Small swaps on a minibinder for a sulfur carrier protein

The target is a small sulfur carrier protein from the fungal family Kickxellaceae, which supplies sulfur for building molybdopterin. Its sequence, possibly one domain of a longer protein, is: MVSVKVLYFASARDAAKNLEYETVTLSEDTGPRMTSVVDAITRRHPGLAAVLQTAAFSHNQVYCSGDDLEDIQVKDGDEIGIIPPVSGG

The site is mostly the face of a β-sheet. Target residues Leu7, Phe9, Tyr21, Ala56 and Ile83 give it a greasy, partly aromatic middle. Charged and polar groups surround this: Arg13, Glu20, Gln61 and Glu79. At one side runs the start of the target's C-terminal tail, Pro84, Pro85 and Val86.

The binder is a 67-residue minibinder that meets this site mainly with helix 1 and helix 3. The first template is: RHHFRFRMSPRDAHLLYDVGAEEYRRTGDPEAVLRAMRRYAREEGIEPSPADIRFMRQIAFIVFARQ

Backbone model:
Amino acid sequence: MVSVKVLYFASARDAAKNLEYETVTLSEDTGPRMTSVVDAITRRHPGLAAVLQTAAFSHNQVYCSGDDLEDIQVKDGDEIGIIPPVSGG
Amino acid sequence: RHHFRFRMSPRDAHLLYDVGAEEYRRTGDPEAVLRAMRRYAREEGIEPSPADIRFMRQIAFIVFARQ
Repeated sequence: MVSVKVLYFASARDAAKNLEYETVTLSEDTGPRMTSVVDAITRRHPGLAAVLQTAAFSHNQVYCSGDDLEDIQVKDGDEIGIIPPVSGG
Repeated sequence: RHHFRFRMSPRDAHLLYDVGAEEYRRTGDPEAVLRAMRRYAREEGIEPSPADIRFMRQIAFIVFARQ
């Protein structure tokens, strides 16, 4: 099992029941990827689906393009950031 | 007197993001965002690492500017 800490910034936090972060456990046969994390958090928090359409991601404080998520493996103890763009107030 | 030697905590990161987002809404200027984030960190006694500063720059210049 791989456990990661997912940090929810701004509107991602709102969509994730005001959690600043949570630990997500991934059961994985082939090494979970960033897409595995996205799928798991969307199941936990359906409201994230809209936020995730425009959010940036980070893996251990390194920016990740949404196009690269399926290629980035995650390891136990990794930090994943969900970082929405600035929205109007 | 204590020095602060630590990675930005999740809570520190959230507060800095919020400060930066407010500044970006006001100015549209990623350099102003960085100045606001760094000023807030100093006032709170947070000593960001070089990696933390790089992460703040990515937020300001890549995330906020890329809408």

On helix 1, the binder's Ala13, His14 and Tyr17 gather around the target's Phe9, while Tyr24 and Arg25 reach its Val86. On helix 3, Phe55, Gln58, Ile62, Val63 and Phe64 cover the strands and the tail. From the loop before helix 1, Arg7 forms a salt bridge with the target's Glu79.

Both the structures and the verdicts below are computed: a structure prediction model judged each change at the interface, and nothing was measured. Each mutant is compared with the template, meaning the best design so far.

Problem: True or false: the V63Y mutant, changed on helix 3, binds the target less tightly than the template does.
Solution: True, it is predicted to bind less tightly, so the template stays. Val63 nestles against the target's Ala56 and Ile83, and the model can't place Tyr63 there with any confidence. Tyrosine is much bulkier than valine, so lack of room is a likely reason.

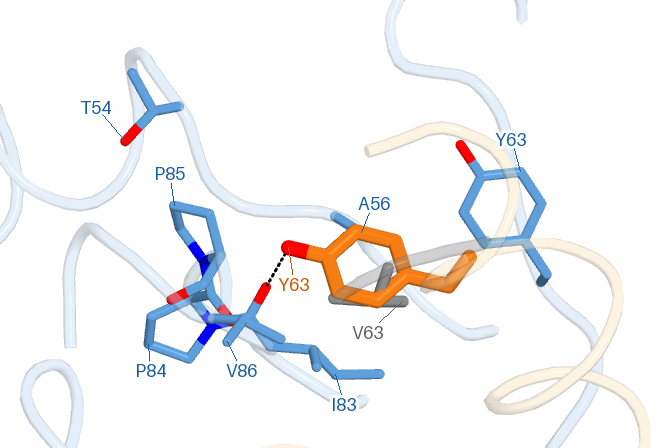
V63Y on the binder, old side chain gray and new one orange, with target residues Thr54, Ala56, Tyr63, Ile83, Pro84, Pro85 and Val86 in blue. Only one of the repeated predictions is pictured each time, with dashes for its possible hydrogen bonds; the description keeps to bonds found in a majority of the models.

Problem: Will the target be bound less tightly after V63M, a swap at the same helix 3 position?
Solution: Yes, less tightly, by the model's reckoning, and the template is unchanged. Methionine is greasy like valine, yet its contacts with the target's Ala56 and Ile83 are no longer reliably predicted. Since methionine is also longer than valine, size may again be the trouble.

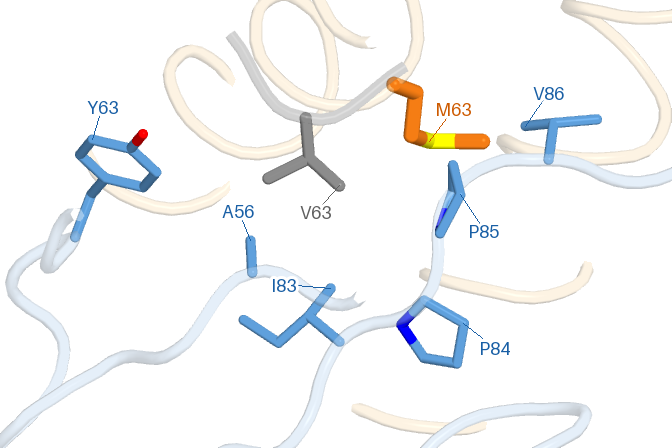
V63M, laid onto the earlier design's pose, near target residues Ala56, Tyr63, Ile83, Pro84, Pro85 and Val86.

Problem: Would the I62L mutant, altered one residue earlier on helix 3, outcompete the template for the target?
Solution: Yes, plausibly it would, and the predicted gain is large. I62L joins the template. Both Ile62 and Leu62 rest against the target's Tyr63, so that contact doesn't explain the jump. Elsewhere, the binder's Tyr24 now also touches the target's tail at Ser87 and Gly88, and its backbone hydrogen-bonds with that of Gly89. These extra contacts may help, though how the swap brings them about isn't clear.

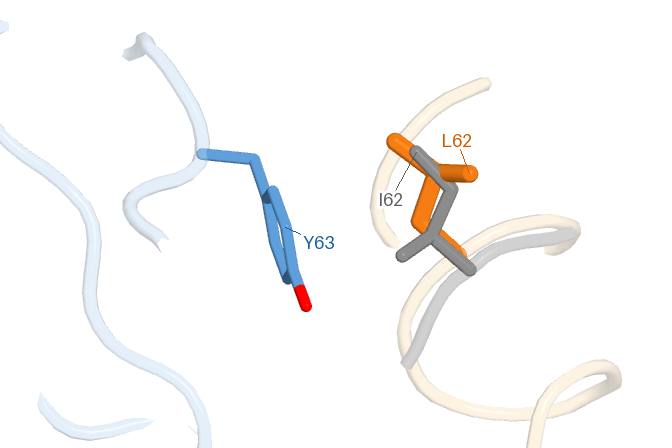
I62L on the binder beside the target's Tyr63.

Problem: Suppose A51R were introduced into the binder, at the start of helix 3. What would happen to its binding?
Solution: It would probably weaken, so the template stays. Ala51 makes only a glancing contact with the target's Gln61, and Arg51 covers that residue more fully. But Tyr24 loses its contacts with the target's Ser87, Gly88 and Gly89. Perhaps the new contact doesn't make up for those losses.

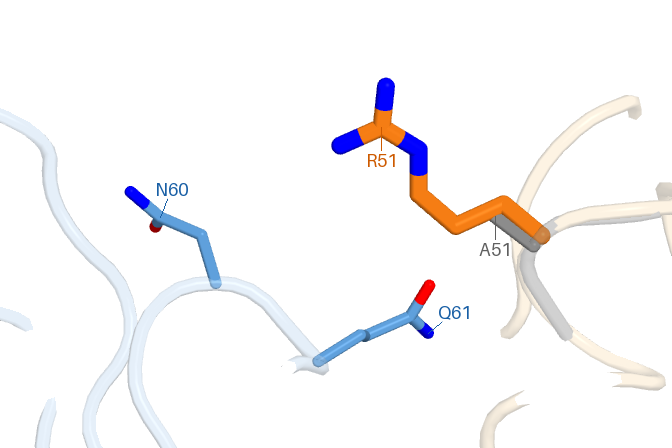
A51R on the binder near target residues Asn60 and Gln61.

Problem: Hey, F64E, near the end of helix 3: good idea or bad idea for binding?
Solution: Bad idea; predicted affinity drops sharply, and the swap is dropped. Phe64 lies against the target's Val86, whereas Glu64 has no dependable contact. A charged side chain is probably a poor partner for greasy valine.

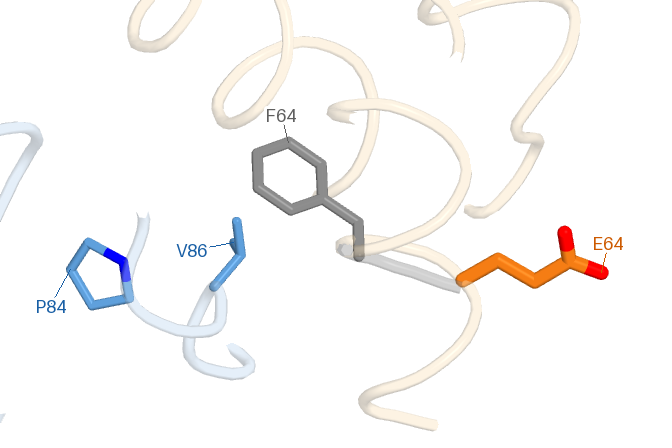
F64E on the binder near target residues Pro84 and Val86.

Problem: Does A13V, on helix 1, compromise recognition of the target?
Solution: Yes, recognition is badly compromised in the prediction, and the template keeps Ala13. Both side chains touch the target's Phe9. With Val13, the binder's His14 gains contact with Tyr8 and its Gln67 reaches Val86, but Tyr24 loses the tail residues Ser87 to Gly89. Valine's extra bulk may be unwelcome so close to Phe9.

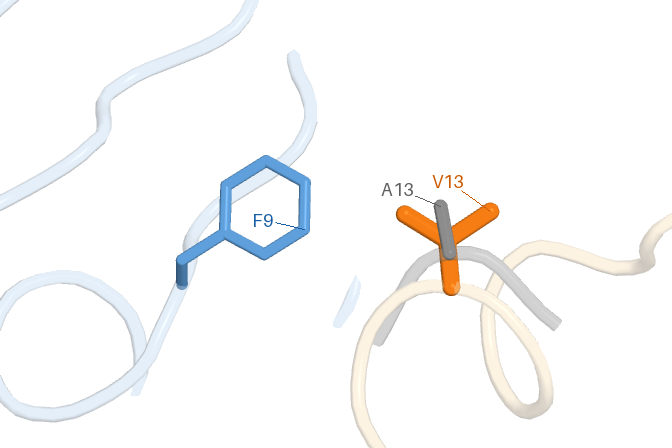
A13V on the binder facing the target's Phe9.

Problem: True or false: the A13F mutant binds the target less tightly than the template does.
Solution: True, it is predicted to bind much less tightly, and the template is kept. Phe13 still meets the target's Phe9, so an aromatic pairing alone doesn't rescue it. Like valine, phenylalanine is larger than alanine, which again suggests that space is short.

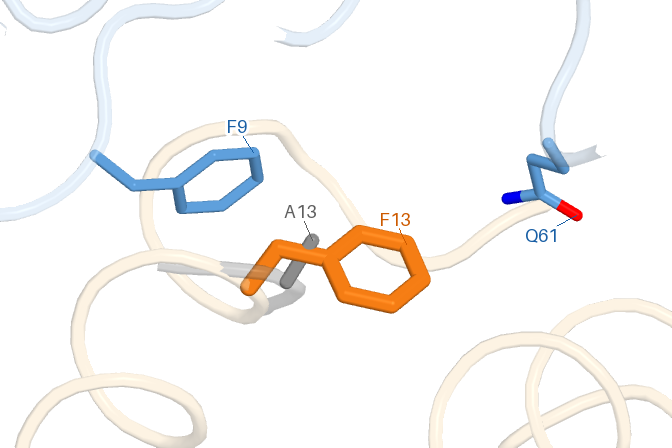
A13F on the binder near target residues Phe9 and Gln61.

Problem: V63Y returns, now in a template carrying I62L. Will the target be bound less tightly after it?
Solution: Yes, far less tightly, the model expects, and Val63 stays. In this template Val63 touches the target's Tyr63 as well as Ala56 and Ile83, and tyrosine again has no trustworthy placement. Its size remains the likeliest problem.

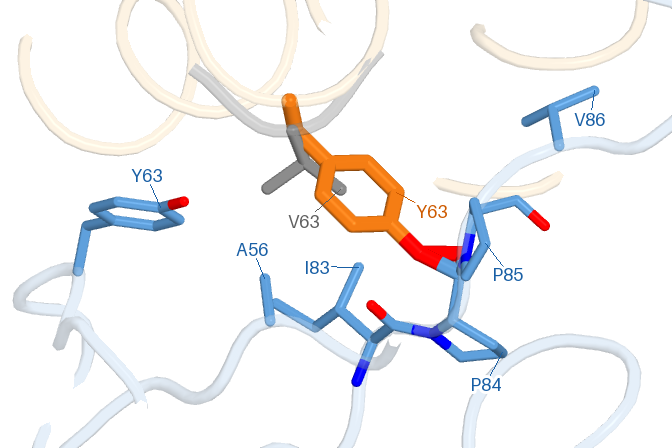
V63Y in the newer template, near target residues Ala56, Tyr63, Ile83, Pro84, Pro85 and Val86.

Problem: Would the A21W mutant, changed on helix 1, outcompete the template for the target?
Solution: No, plausibly it would lose by a wide margin, so the template stands. Ala21 only grazes the target's Val86. Trp21 might be expected to cover more of it, but the model finds no settled position for the new side chain. Tryptophan may simply be too big here.

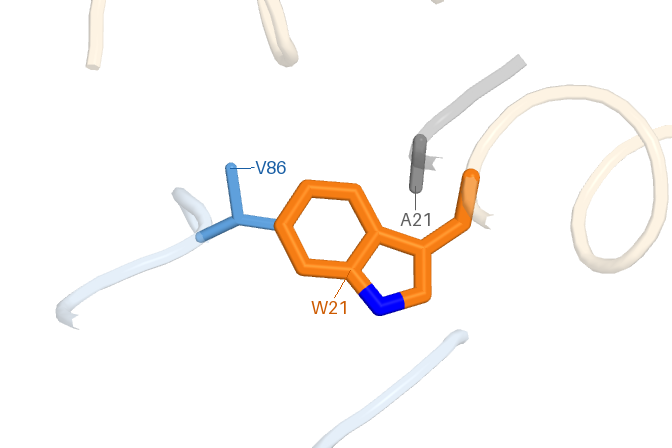
A21W on the binder near the target's Val86.

Problem: Suppose L15R were introduced into helix 1. What would happen to its binding?
Solution: It would likely improve, and L15R enters the template. Neither Leu15 nor Arg15 has a lasting contact with the target. Elsewhere, the binder's Arg7 now touches Gln61 and its Gln67 reaches Val86, including a hydrogen bond to that residue's backbone, while the salt bridge from Asp18 to the target's Arg13 is lost. Such a mixed set of changes doesn't really explain the gain.

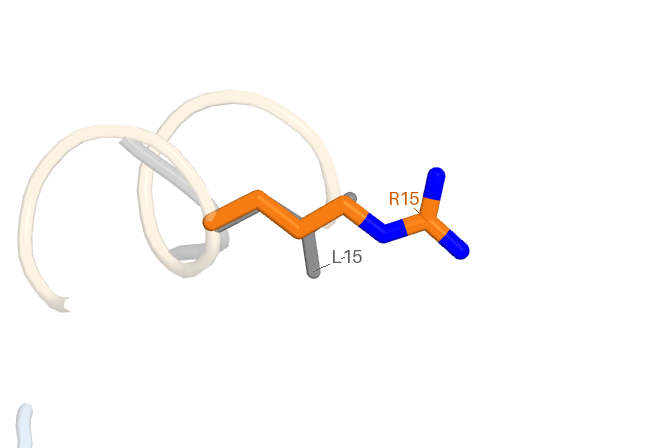
L15R on the binder, with no target residue close enough to be drawn.

Problem: Hey, H14K, on helix 1: good idea or bad idea for binding?
Solution: Bad idea; predicted binding drops a long way, and His14 stays. It touches the target's Leu7, Phe9 and Glu20 and hydrogen-bonds to the backbone of Tyr8 and Glu20. None of this is reliably kept by Lys14. Lysine's positive charge may sit badly near the target's Arg13.

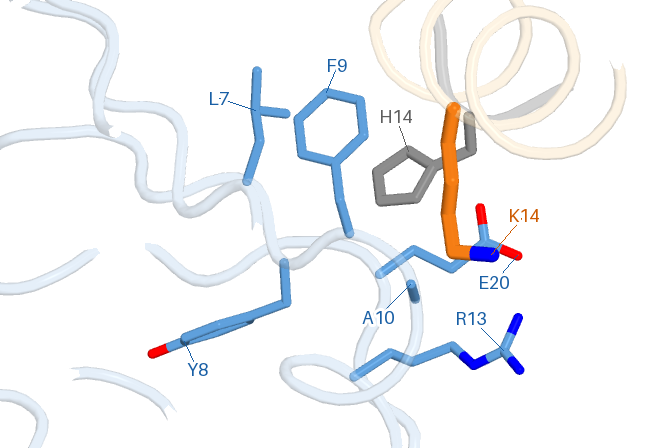
H14K on the binder near target residues Leu7, Tyr8, Phe9, Ala10, Arg13 and Glu20.

Problem: Does Y17H, in the middle of helix 1, compromise recognition of the target?
Solution: Yes, recognition is severely compromised in the model, and the template keeps Tyr17. That tyrosine lies against the target's Phe9, Ala10 and Ile83 and hydrogen-bonds to the backbone of Pro84. His17 has no dependable contacts in its place. Its smaller, more polar ring probably can't fill the same role.

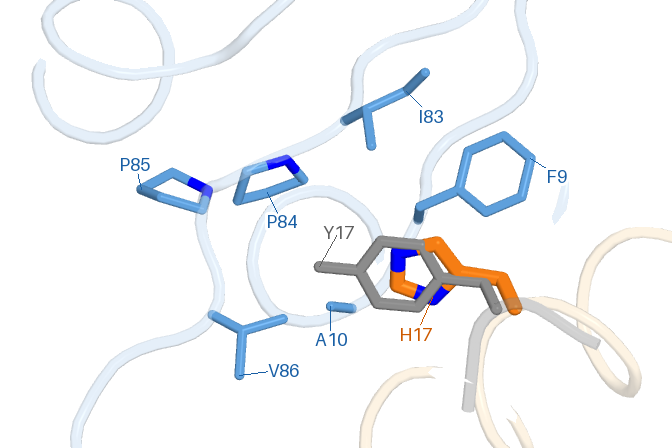
Y17H on the binder near target residues Phe9, Ala10, Ile83, Pro84, Pro85 and Val86.

Problem: True or false: the H14N mutant binds the target less tightly than the template does.
Solution: False; it is predicted to bind more tightly, and H14N is carried forward. Asn14 gives up His14's contact with the target's Leu7 and its hydrogen bond to the Glu20 backbone. It keeps the bond to the Tyr8 backbone and the contacts with Phe9 and Glu20, and adds a hydrogen bond to Arg13. Nearby, the binder's Asp18 forms a salt bridge with Arg13, and Arg11 leans on Glu20. A small, neutral, polar side chain seems to suit this spot.

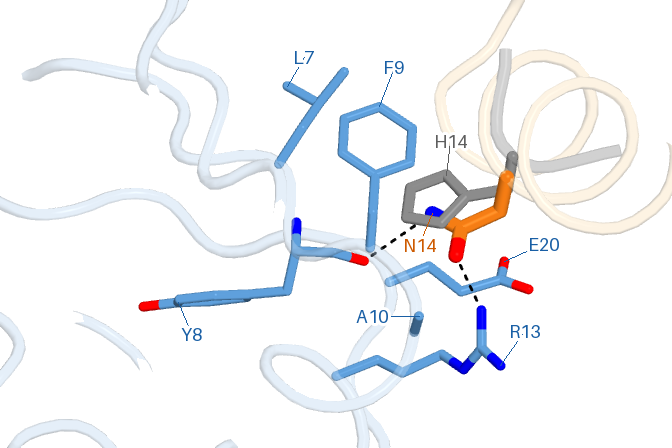
H14N on the binder near target residues Leu7, Tyr8, Phe9, Ala10, Arg13 and Glu20.

Problem: Will the target be bound less tightly after A13V, tried again now that Asn14 is its neighbor?
Solution: Yes, less tightly, according to the prediction, so Ala13 remains. Val13 still touches the target's Phe9, and Asn14 even gains a hydrogen bond to the backbone of Glu20. That doesn't offset the loss, which fits the idea that this position has little room to spare.

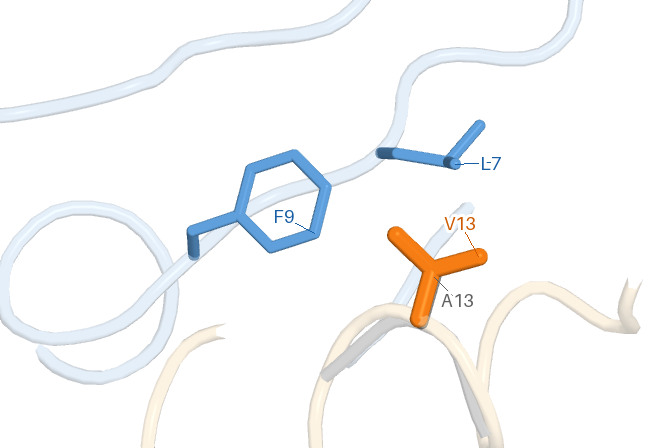
A13V in the newer template, near target residues Leu7 and Phe9.

Problem: Would the Y24L mutant, changed toward the end of helix 1, outcompete the template for the target?
Solution: No, plausibly it would lose, and heavily. The template stays. Leu24 still touches the target's Val86, and the binder's Ala21 now does too. Contact alone is evidently not enough; leucine lacks tyrosine's broad aromatic ring, which may be what counts.

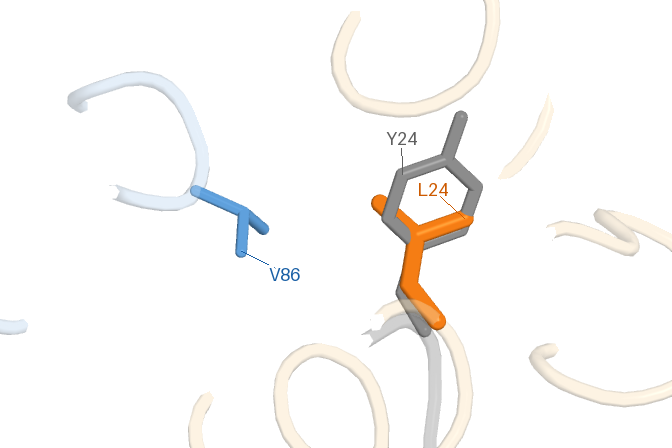
Y24L on the binder near the target's Val86.

Problem: Suppose F6P were introduced into the loop ahead of helix 1. What would happen to its binding?
Solution: It would likely improve, and F6P becomes part of the template. Neither Phe6 nor Pro6 has a steady contact with the target, so the contacts don't explain the gain. Proline is a stiff residue and might steady the loop, but that is only a guess.

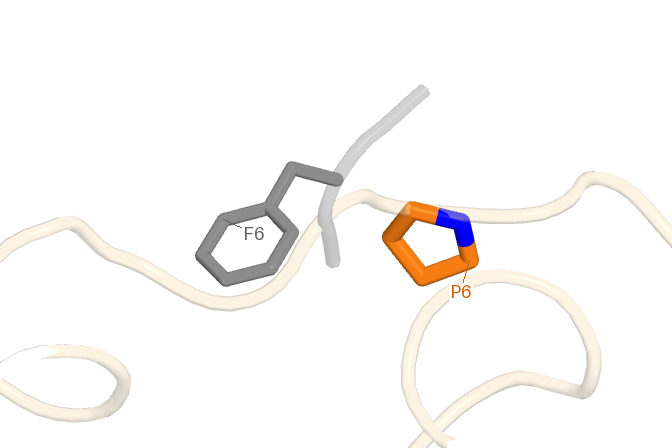
F6P, with the old binder laid onto the new pose and no target residue close enough to be drawn.

Problem: Hey, Q58E, on helix 3: good idea or bad idea for binding?
Solution: Bad idea; predicted affinity falls steeply, and Gln58 stays. Glu58 keeps the hydrogen bond to the backbone of the target's Tyr63 but loses the close contact with that residue. The binder's Arg7 also loses some contact with Glu79, and Phe55 loses Phe9, although Asn14 gains a bond to the Glu20 backbone. Glutamate is about the size of glutamine, so its negative charge is the natural suspect.

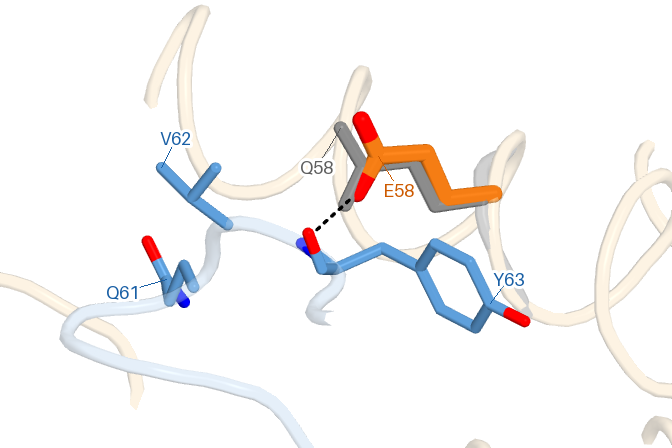
Q58E on the binder near target residues Gln61, Val62 and Tyr63.

The best design overall is therefore the template carrying I62L, L15R, H14N and F6P, predicted to be far better than the starting binder. Its sequence is: RHHFRPRMSPRDANRLYDVGAEEYRRTGDPEAVLRAMRRYAREEGIEPSPADIRFMRQIAFLVFARQ

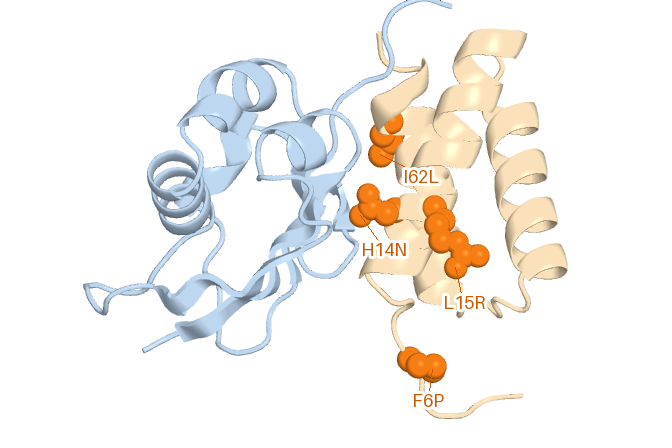
The whole final complex, target in pale blue and binder in pale orange, with the side chains that differ from the start shown as orange spheres.

So what does this target want from a binder? On helix 1, the predictions favor a small alanine at position 13, against the target's Phe9, and a neutral, polar asparagine at 14, near Tyr8, Arg13 and Glu20. They favor tyrosine at 17, against Phe9, Ala10 and Ile83, and at 24, against Val86. On helix 3, they favor leucine at 62 beside Tyr63, compact valine at 63 by Ala56 and Ile83, and greasy phenylalanine at 64 by Val86. Neutral glutamine suits 58, where it bonds to the Tyr63 backbone. Arg7, opposite Glu79, and Asp18, opposite Arg13, offer matching charges, though neither was itself varied.

What the predictions count against is bulk at positions 13, 21 and 63, a negative charge at 58 or 64, lysine at 14, and the loss of tyrosine at 17 or 24. Extra contact isn't a reliable guide either, as A51R shows. The gains from L15R and F6P come from positions that don't touch the target, so they are worth remembering as results but not yet as rules.